# Side-chain substitutions in a minibinder against a DUF222 protein

The target was a DUF222 domain-containing protein from Microbacterium, and the sequence used may represent a single domain. Its binding site was a largely helical surface, mixing nonpolar and polar side chains with a few loop residues.

Target sequence: MTTIDQRCADILAPATELLAATVSAGFNQTGIPSALEAARELRAVLAQGTDGISSDTYLDWHATADDMLESMIRELEQGDPVAARKILTDPRLGLHKLTIACAGMPGW

Starting minibinder, 85 residues: DEEEEEEEEGKKSGGGLTKKSRARHIRRFFKRVKIKVKKYFKKKIKEAKKKGNLEEVKKIIKAMREAFALVDGASKELVRELLNQ

Co-folded model of the target and the binder:
């Protein structure tokens, strides 16, 4: 069982690295492995499920987050970090609802 | 339990986060993202300088500025969307 505070704390590092690495990879493809690692780490956190999490905003984001990450991984594996960044920064698909849900939580 | 309320000096009704308080935390998150981007590029600039490759240094500095603009843009867009809800 995980609270929203704990989930946001667990997500902070891989989400921060994912965004930083994906943006950087668009300018230097040597960043692609770091972006892939961060995306896969984030998927592993999400795979723990949502038991104990009561935040509606987070649950809304979580419901499609794995699909979003899978799409990003596909683009990064094809060598297209710009496409991956556009997915990540899309207000409907990307990290927007996550950052709103975790704003003000420990570490955020 | 959270309510969207205009923040005034003093106490907030309900004790939850306002849109303005959420915006501050969002900007802080993106600032941390920029710090990581900056460290990556500064390391690459230092390596290129050691090799004496001045053209690569110029390219890396330009890329860093463009990456900062993307992060700043994403932050501003999200904050604008949040405050306009």
């Amino acid at each position: 069982m995980t609270t929203i505070d704990q989930r946001c704390a667990d997500i902070l590092a891989p989400a921060t690295e994912l965004l930083a690495a994906t943006v950087s990879a668009g300018f230097n493809q040597t960043g692609i492995p770091s972006a892939l690692e961060a995306a896969r780490e984030l998927r592993a956190v999400l795979a723990q499920g949502t038991d104990g999490i009561s935040s509606d905003t987070y649950l809304d984001w979580h419901a499609t987050a794995d699909d979003m990450l899978e799409s990003m991984i596909r683009e990064l594996e094809q060598g297209d970090p710009v496409a991956a960044r556009k997915i990540l920064t899309d207000p409907r698909l990307g990290l927007h609802k996550l950052t709103i849900a975790c704003a003000g939580m420990p570490g955020w | 339990d959270e309510e969207e309320e205009e923040e005034e000096e003093g106490k907030k009704s309900g004790g939850g986060l306002t849109k303005k308080s959420r915006a501050r935390h969002i900007r802080r998150f993106f600032k941390r993202v920029k710090i990581k981007v900056k460290k990556y590029f500064k390391k690459k600039i230092k390596e290129a300088k050691k090799k004496g490759n001045l053209e690569e240094v110029k390219k890396i500095i330009k890329a860093m500025r463009e990456a900062f603009a993307l992060v700043d843009g994403a932050s501003k867009e999200l904050v604008r969307e949040l405050l306009n809800q």

All structures and binding outcomes described here were predicted by computer, and none was measured. Each variant was compared with its parent, the best design up to that point.

## Variant 1: E66W

Binder Glu66, in helix 3, rested against target Phe27 and was replaced by tryptophan. By the model's reckoning, this variant was a weaker binder than the parent. Trp66 still touched only Phe27, while binder Tyr40 picked up contacts with target Glu17, Ala20 and Ala21. The bulky ring may have shifted the fit, though the contacts did not explain the loss.

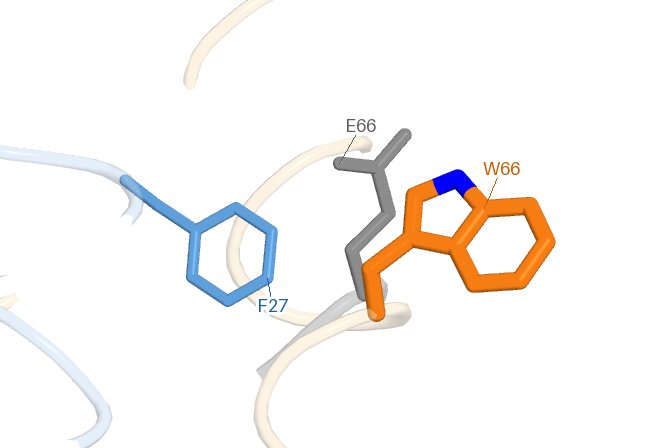
E66W beside target Phe27, with the old side chain in gray, the new one in orange and the target in blue. Only one of the repeated predictions is pictured each time, with dashes for its possible hydrogen bonds; some don't hold up in repeat predictions, and the text doesn't count them.

## Variant 2: E66V

The same glutamate, lying on target Phe27, became a small, branched valine. The predicted result was essentially no change in binding, so the parent was retained. Val66 also met Phe27, suggesting that this contact did not need a charge.

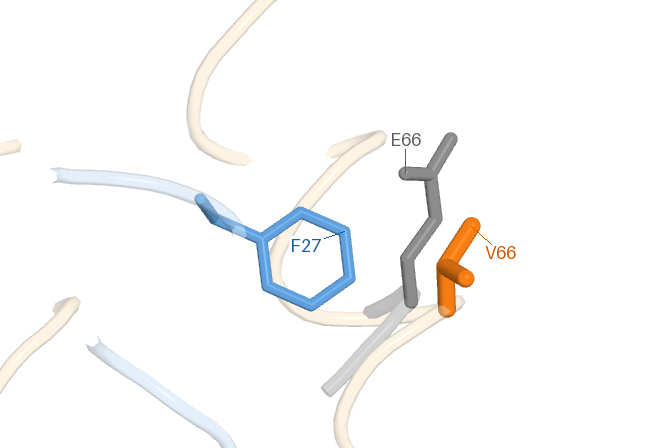
E66V with target Phe27.

## Variant 3: V33D

Binder Val33, in helix 2, sat against target Thr16, Leu19 and Ala20 and was changed to aspartate. The variant was modelled as about as effective a binder as its parent. Asp33 left Thr16 but kept the other partners and hydrogen-bonded to the Ala20 backbone. Placing a charge among nonpolar groups usually costs energy, which rearranged contacts along helix 2 may have offset.

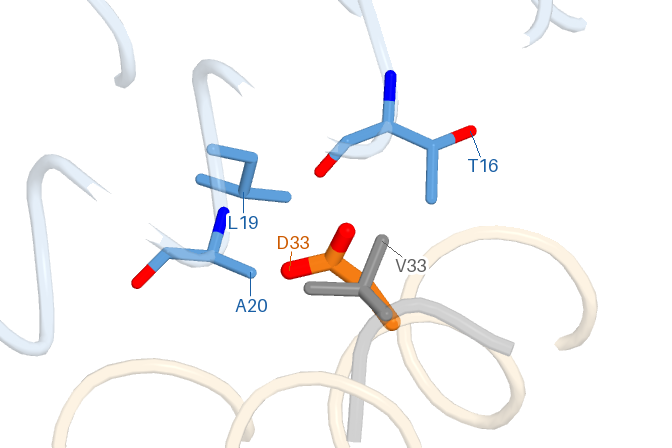
V33D with target Thr16, Leu19 and Ala20.

## Variant 4: K44H and A63Y

Binder Lys44, in helix 2, only grazed target Asn28 and Thr30, while Ala63, in helix 3, touched target Phe27. With histidine and tyrosine in their respective places, predicted association was on par with the parent. His44 hydrogen-bonded to Asn28 and Thr30, and Tyr63 stayed on Phe27. New hydrogen bonds often just replace bonds to water, which may be why the pair brought no gain.

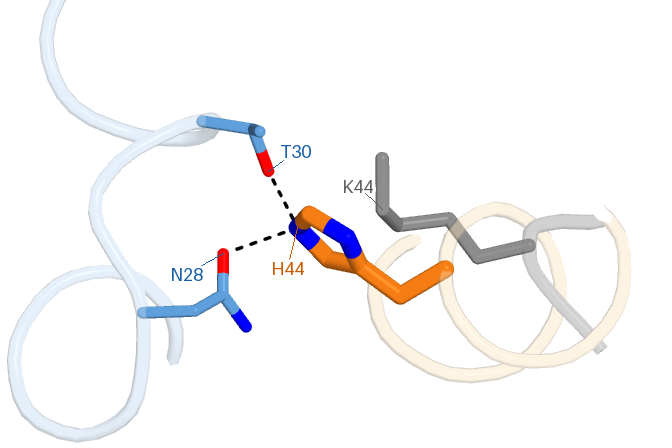
K44H with target Asn28 and Thr30.

## Variant 5: R28E

This substitution reversed the charge of binder Arg28, a helix 2 residue hydrogen-bonded to the backbone of target Trp108. The variant was computed to bind about as tightly as the parent, which remained the starting design. Glu28 found no lasting partner, although contacts appeared elsewhere, including a hydrogen bond from binder Glu81 to target His96. The arginine's bond was probably either minor or readily compensated.

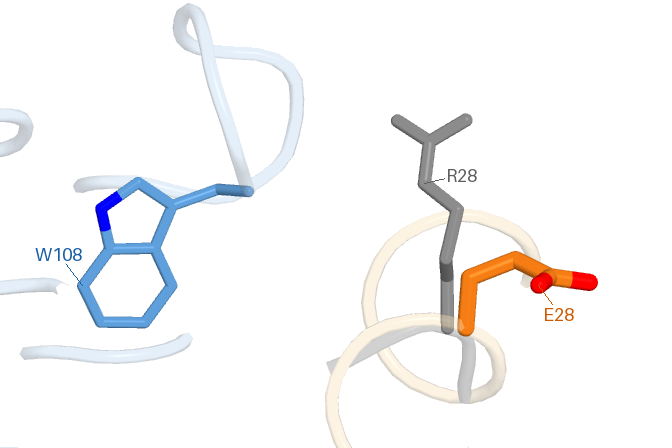
R28E with target Trp108.

## Variant 6: Y40F

Binder Tyr40, in helix 2, lay against target Ser24 and hydrogen-bonded to Thr30. Changing it to phenylalanine removed only the hydroxyl. The model judged this variant a stronger binder, and it became the parent. Phe40 nestled against target Ser24, Asn28, Thr30 and Gly31. Without a hydroxyl needing a polar partner, the ring could presumably settle more closely onto this patch.

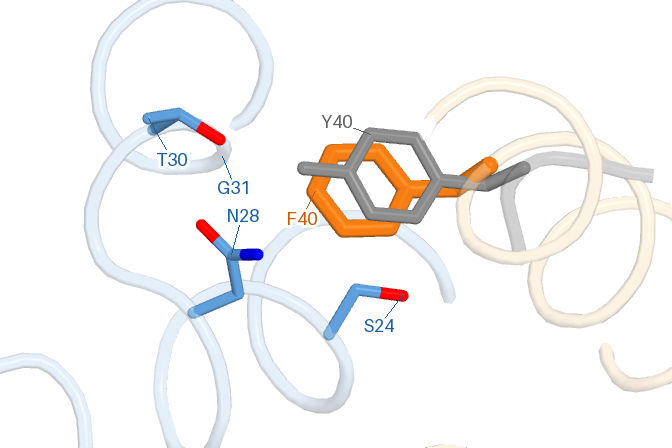
Y40F with target Ser24, Asn28, Thr30 and Gly31.

## Variant 7: E66K

In the new parent, binder Glu66 still leaned on target Phe27. Exchanging it for lysine left predicted binding much as it was. Lys66 kept the contact, so the sign of the charge appeared to matter little here.

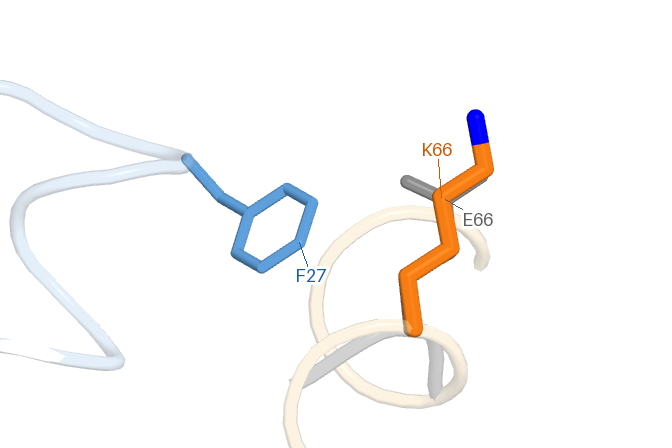
E66K with target Phe27.

## Variant 8: I26L and F29K

In binder helix 2, Ile26 became leucine and Phe29 became lysine. Ile26 had only brushed target Thr99, Ile100 and Ala103, whereas Phe29 had sat among target Leu12, Thr16, Thr99 and Trp108. The variant was predicted to be a far weaker binder than the parent. It could not be placed reliably on the target, so its contacts were unknown. Putting a charge where an aromatic ring had covered a largely nonpolar patch was the likelier cause, but neither substitution was tested alone.

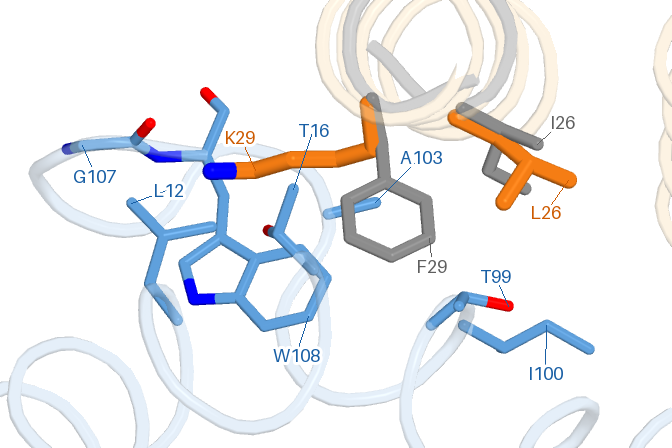
F29K and I26L, overlaid on the parent's pose, with target Leu12, Thr16, Thr99, Ile100, Ala103 and Trp108.

## Variant 9: V33S and F40H

Serine replaced binder Val33, which touched target Thr16, Leu19 and Ala20, and histidine replaced Phe40, which covered target Ser24, Asn28, Thr30 and Gly31. Predicted association was strongly disfavored relative to the parent. Ser33 retained only Leu19, while His40 lay against target Ala20, Ala21 and Ser24 and hydrogen-bonded to Glu17. The earlier tolerance of aspartate at position 33 cast suspicion on the displaced ring, though the smaller serine may have contributed.

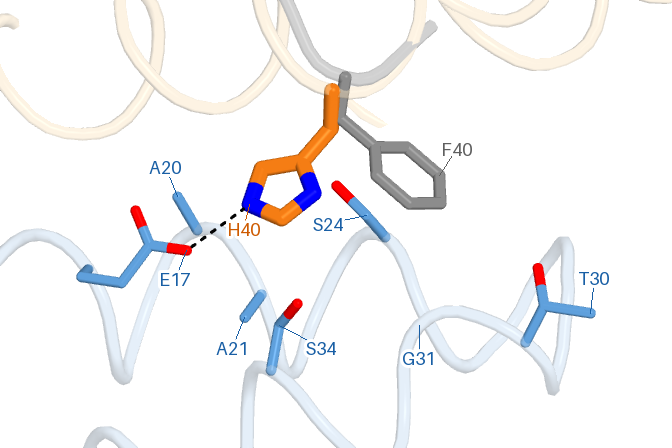
F40H with target Glu17, Ala20, Ala21, Ser24, Thr30 and Gly31.

## Variant 10: V37A and F41L

Two side chains in binder helix 2 were made smaller: Val37, on target Ala20, became alanine, and Phe41, on target Ser24 and Phe27, became leucine. This variant was computed to bind far less tightly than the parent. Ala37 still reached Ala20, but Leu41 lost Phe27, and binder Val33, Phe40 and Lys44 also shed contacts. Removing bulk from adjacent helical turns probably loosened the fit of the whole stretch.

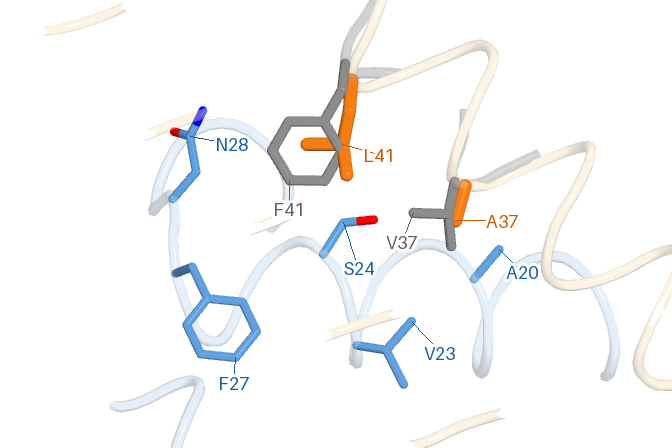
F41L and V37A with target Ala20, Val23, Ser24, Phe27 and Asn28.

## Variant 11: V37H and L78N

Binder Val37, against target Ala20, became histidine, and Leu78, a helix 3 residue against target His96 and Ile100, became asparagine. By the model's estimate, the variant was a much weaker binder than the parent. His37 added a hydrogen bond to target Ser24. Asn78 traded Ile100 for target Pro91 and bonded to the His96 backbone. These bonds apparently did not repay the cost of burying polar groups, although the share of each substitution was unresolved.

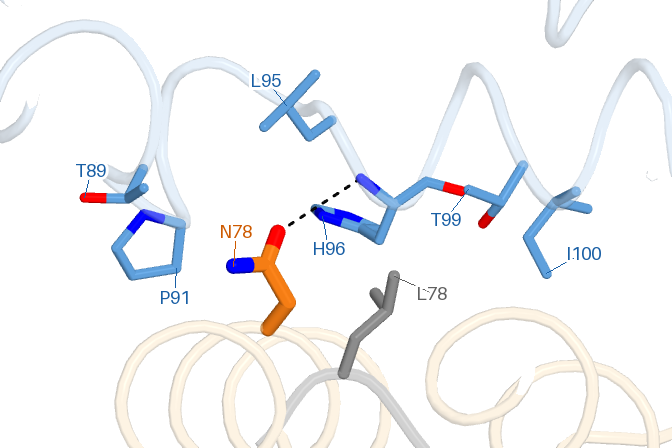
L78N with target Thr89, Pro91, Leu95, His96, Thr99 and Ile100.

## Variant 12: H25F and E77M

Binder His25, in helix 2, touched target Ala103 and Gly104 and hydrogen-bonded to the Trp108 backbone. Binder Glu77, in helix 3, scarcely reached target Pro91. Substituting phenylalanine and methionine, respectively, produced no appreciable change in predicted binding, so the parent still carried only Y40F. Phe25 preserved the packing without the hydrogen bond, and Met77 merely skimmed target Thr89. The bond to Trp108 seemed dispensable in this pairing.

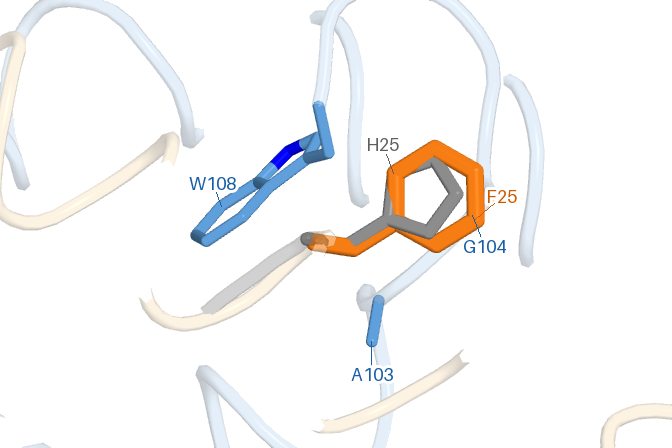
H25F with target Ala103, Gly104 and Trp108.

## Variant 13: L78F and E81Y

In binder helix 3, Leu78 contacted target His96 and Ile100, and Glu81 also met target His96. They became phenylalanine and tyrosine, respectively. The variant was modelled as a stronger binder, and both substitutions joined Y40F in the new parent.

Phe78 reached target Thr89, Leu95, His96 and Thr99, while Tyr81 covered Pro91, His96 and Ile100. Binder Glu77 also gained a hydrogen bond to His96. The two rings, about a helical turn apart, probably buried more of this surface, but the credit belonged to the pair.

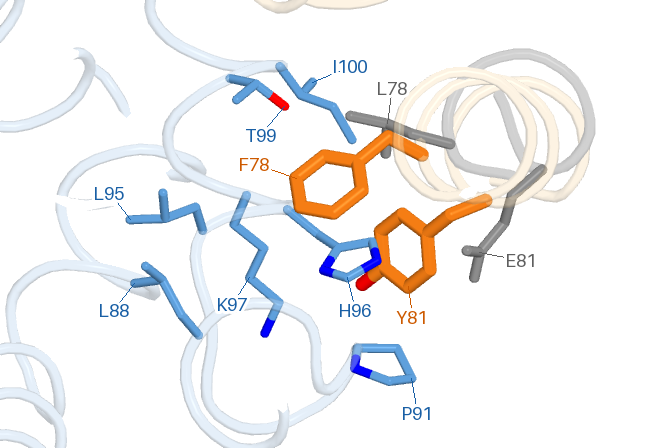
L78F and E81Y with target Pro91, Leu95, His96, Thr99 and Ile100.

## Variant 14: E66D

Binder Glu66, still beside target Phe27, was shortened by one methylene to aspartate. Computed association was level with the parent. Asp66 maintained the contact, consistent with a position that had accepted everything tried except the very large tryptophan.

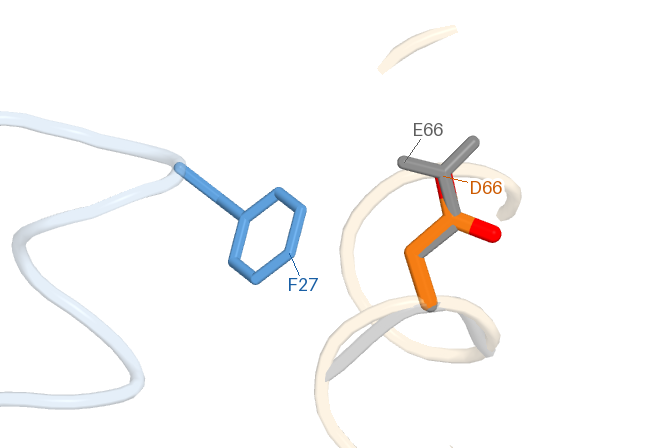
E66D with target Phe27.

## Variant 15: R32F and V37T

In binder helix 2, phenylalanine replaced Arg32, which hydrogen-bonded to the backbone of target Gly107, and threonine replaced Val37, which touched target Ala20. The variant was expected to bind about as tightly as the parent and was not adopted. Phe32 met target Leu12, while Thr37 made only glancing contact with Ala20 and Ser24. Threonine's valine-like shape may have made it tolerable, or the new ring may have balanced a loss.

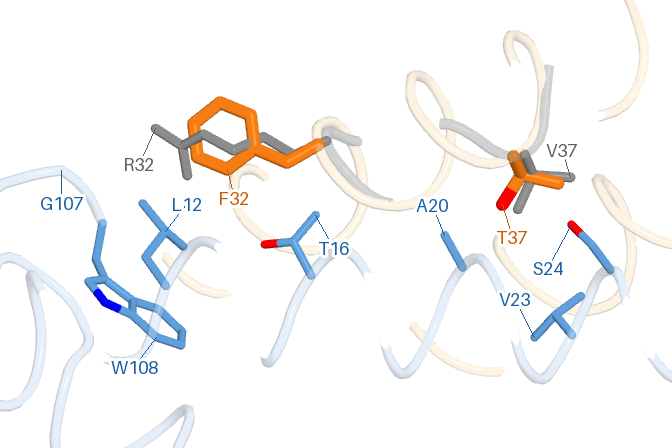
R32F and V37T with target Leu12, Ala20, Ser24 and Gly107.

## Variant 16: F40I and F41Y

Binder Phe40, on target Ser24, Asn28, Thr30 and Gly31, became isoleucine, and Phe41, on target Ser24 and Phe27, became tyrosine. The model rated this variant a weaker binder, and the parent stood. Ile40 touched only target Ala20 and Ser24, while Tyr41 hydrogen-bonded to the Ser24 backbone but left Phe27. Lost packing at either or both positions probably outweighed the added bond.

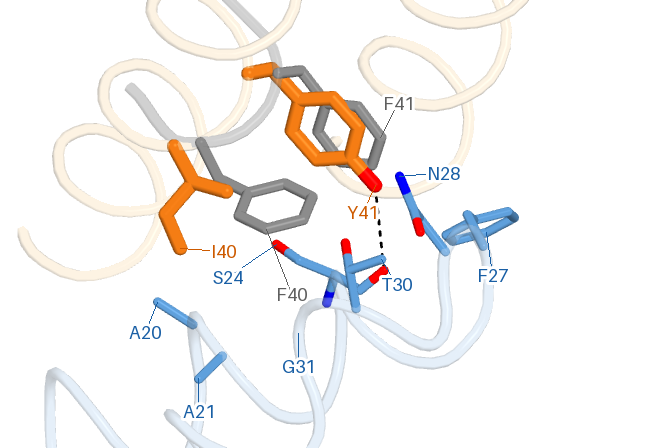
F40I and F41Y with target Ala20, Ser24, Phe27, Asn28, Thr30 and Gly31.

## The design carrying Y40F, L78F and E81Y

Variant 13 was the best design overall. It was predicted to bind far better than the starting minibinder, and its interface was modelled with confidence.

Final sequence: DEEEEEEEEGKKSGGGLTKKSRARHIRRFFKRVKIKVKKFFKKKIKEAKKKGNLEEVKKIIKAMREAFALVDGASKEFVRYLLNQ

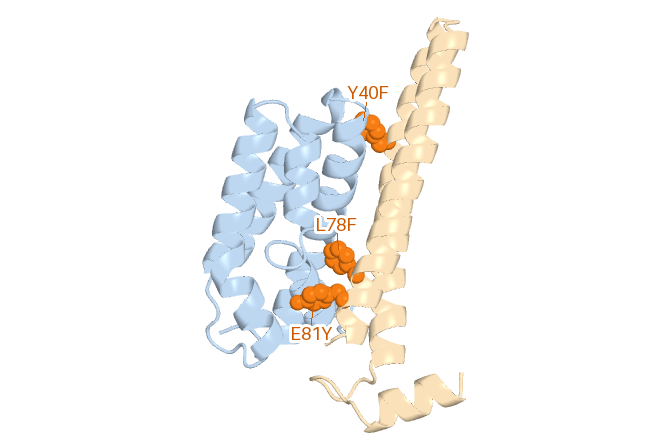
The final complex, with the target in pale blue, the binder in pale orange and the Y40F, L78F and E81Y side chains as orange spheres.

## What the predictions favored against this target

The predictions favored broad nonpolar packing from binder helices 2 and 3. In helix 2, this meant Phe29 against target Leu12, Thr16, Leu19 and Trp108, a valine-sized residue at position 37, and Phe40 and Phe41 over the target stretch from Ser24 to Gly31. The evidence was cleanest at position 40, where phenylalanine outperformed tyrosine as a single substitution. The other preferences were inferred from paired changes, as was the benefit of aromatic residues at binder positions 78 and 81, around target His96.

Binder position 66 accepted either charge or a valine, though not tryptophan, and positions 28 and 33 each tolerated an acidic residue. Positions 25, 32, 44, 63 and 77 were changed within pairs without a net effect on predicted binding.

The changes to avoid were combinations that shrank the main packing residues at binder positions 29, 37, 40, 41 and 78 or made them more polar, with threonine at 37 a tolerated exception. In these predictions, new hydrogen bonds did not make up for losing that packing.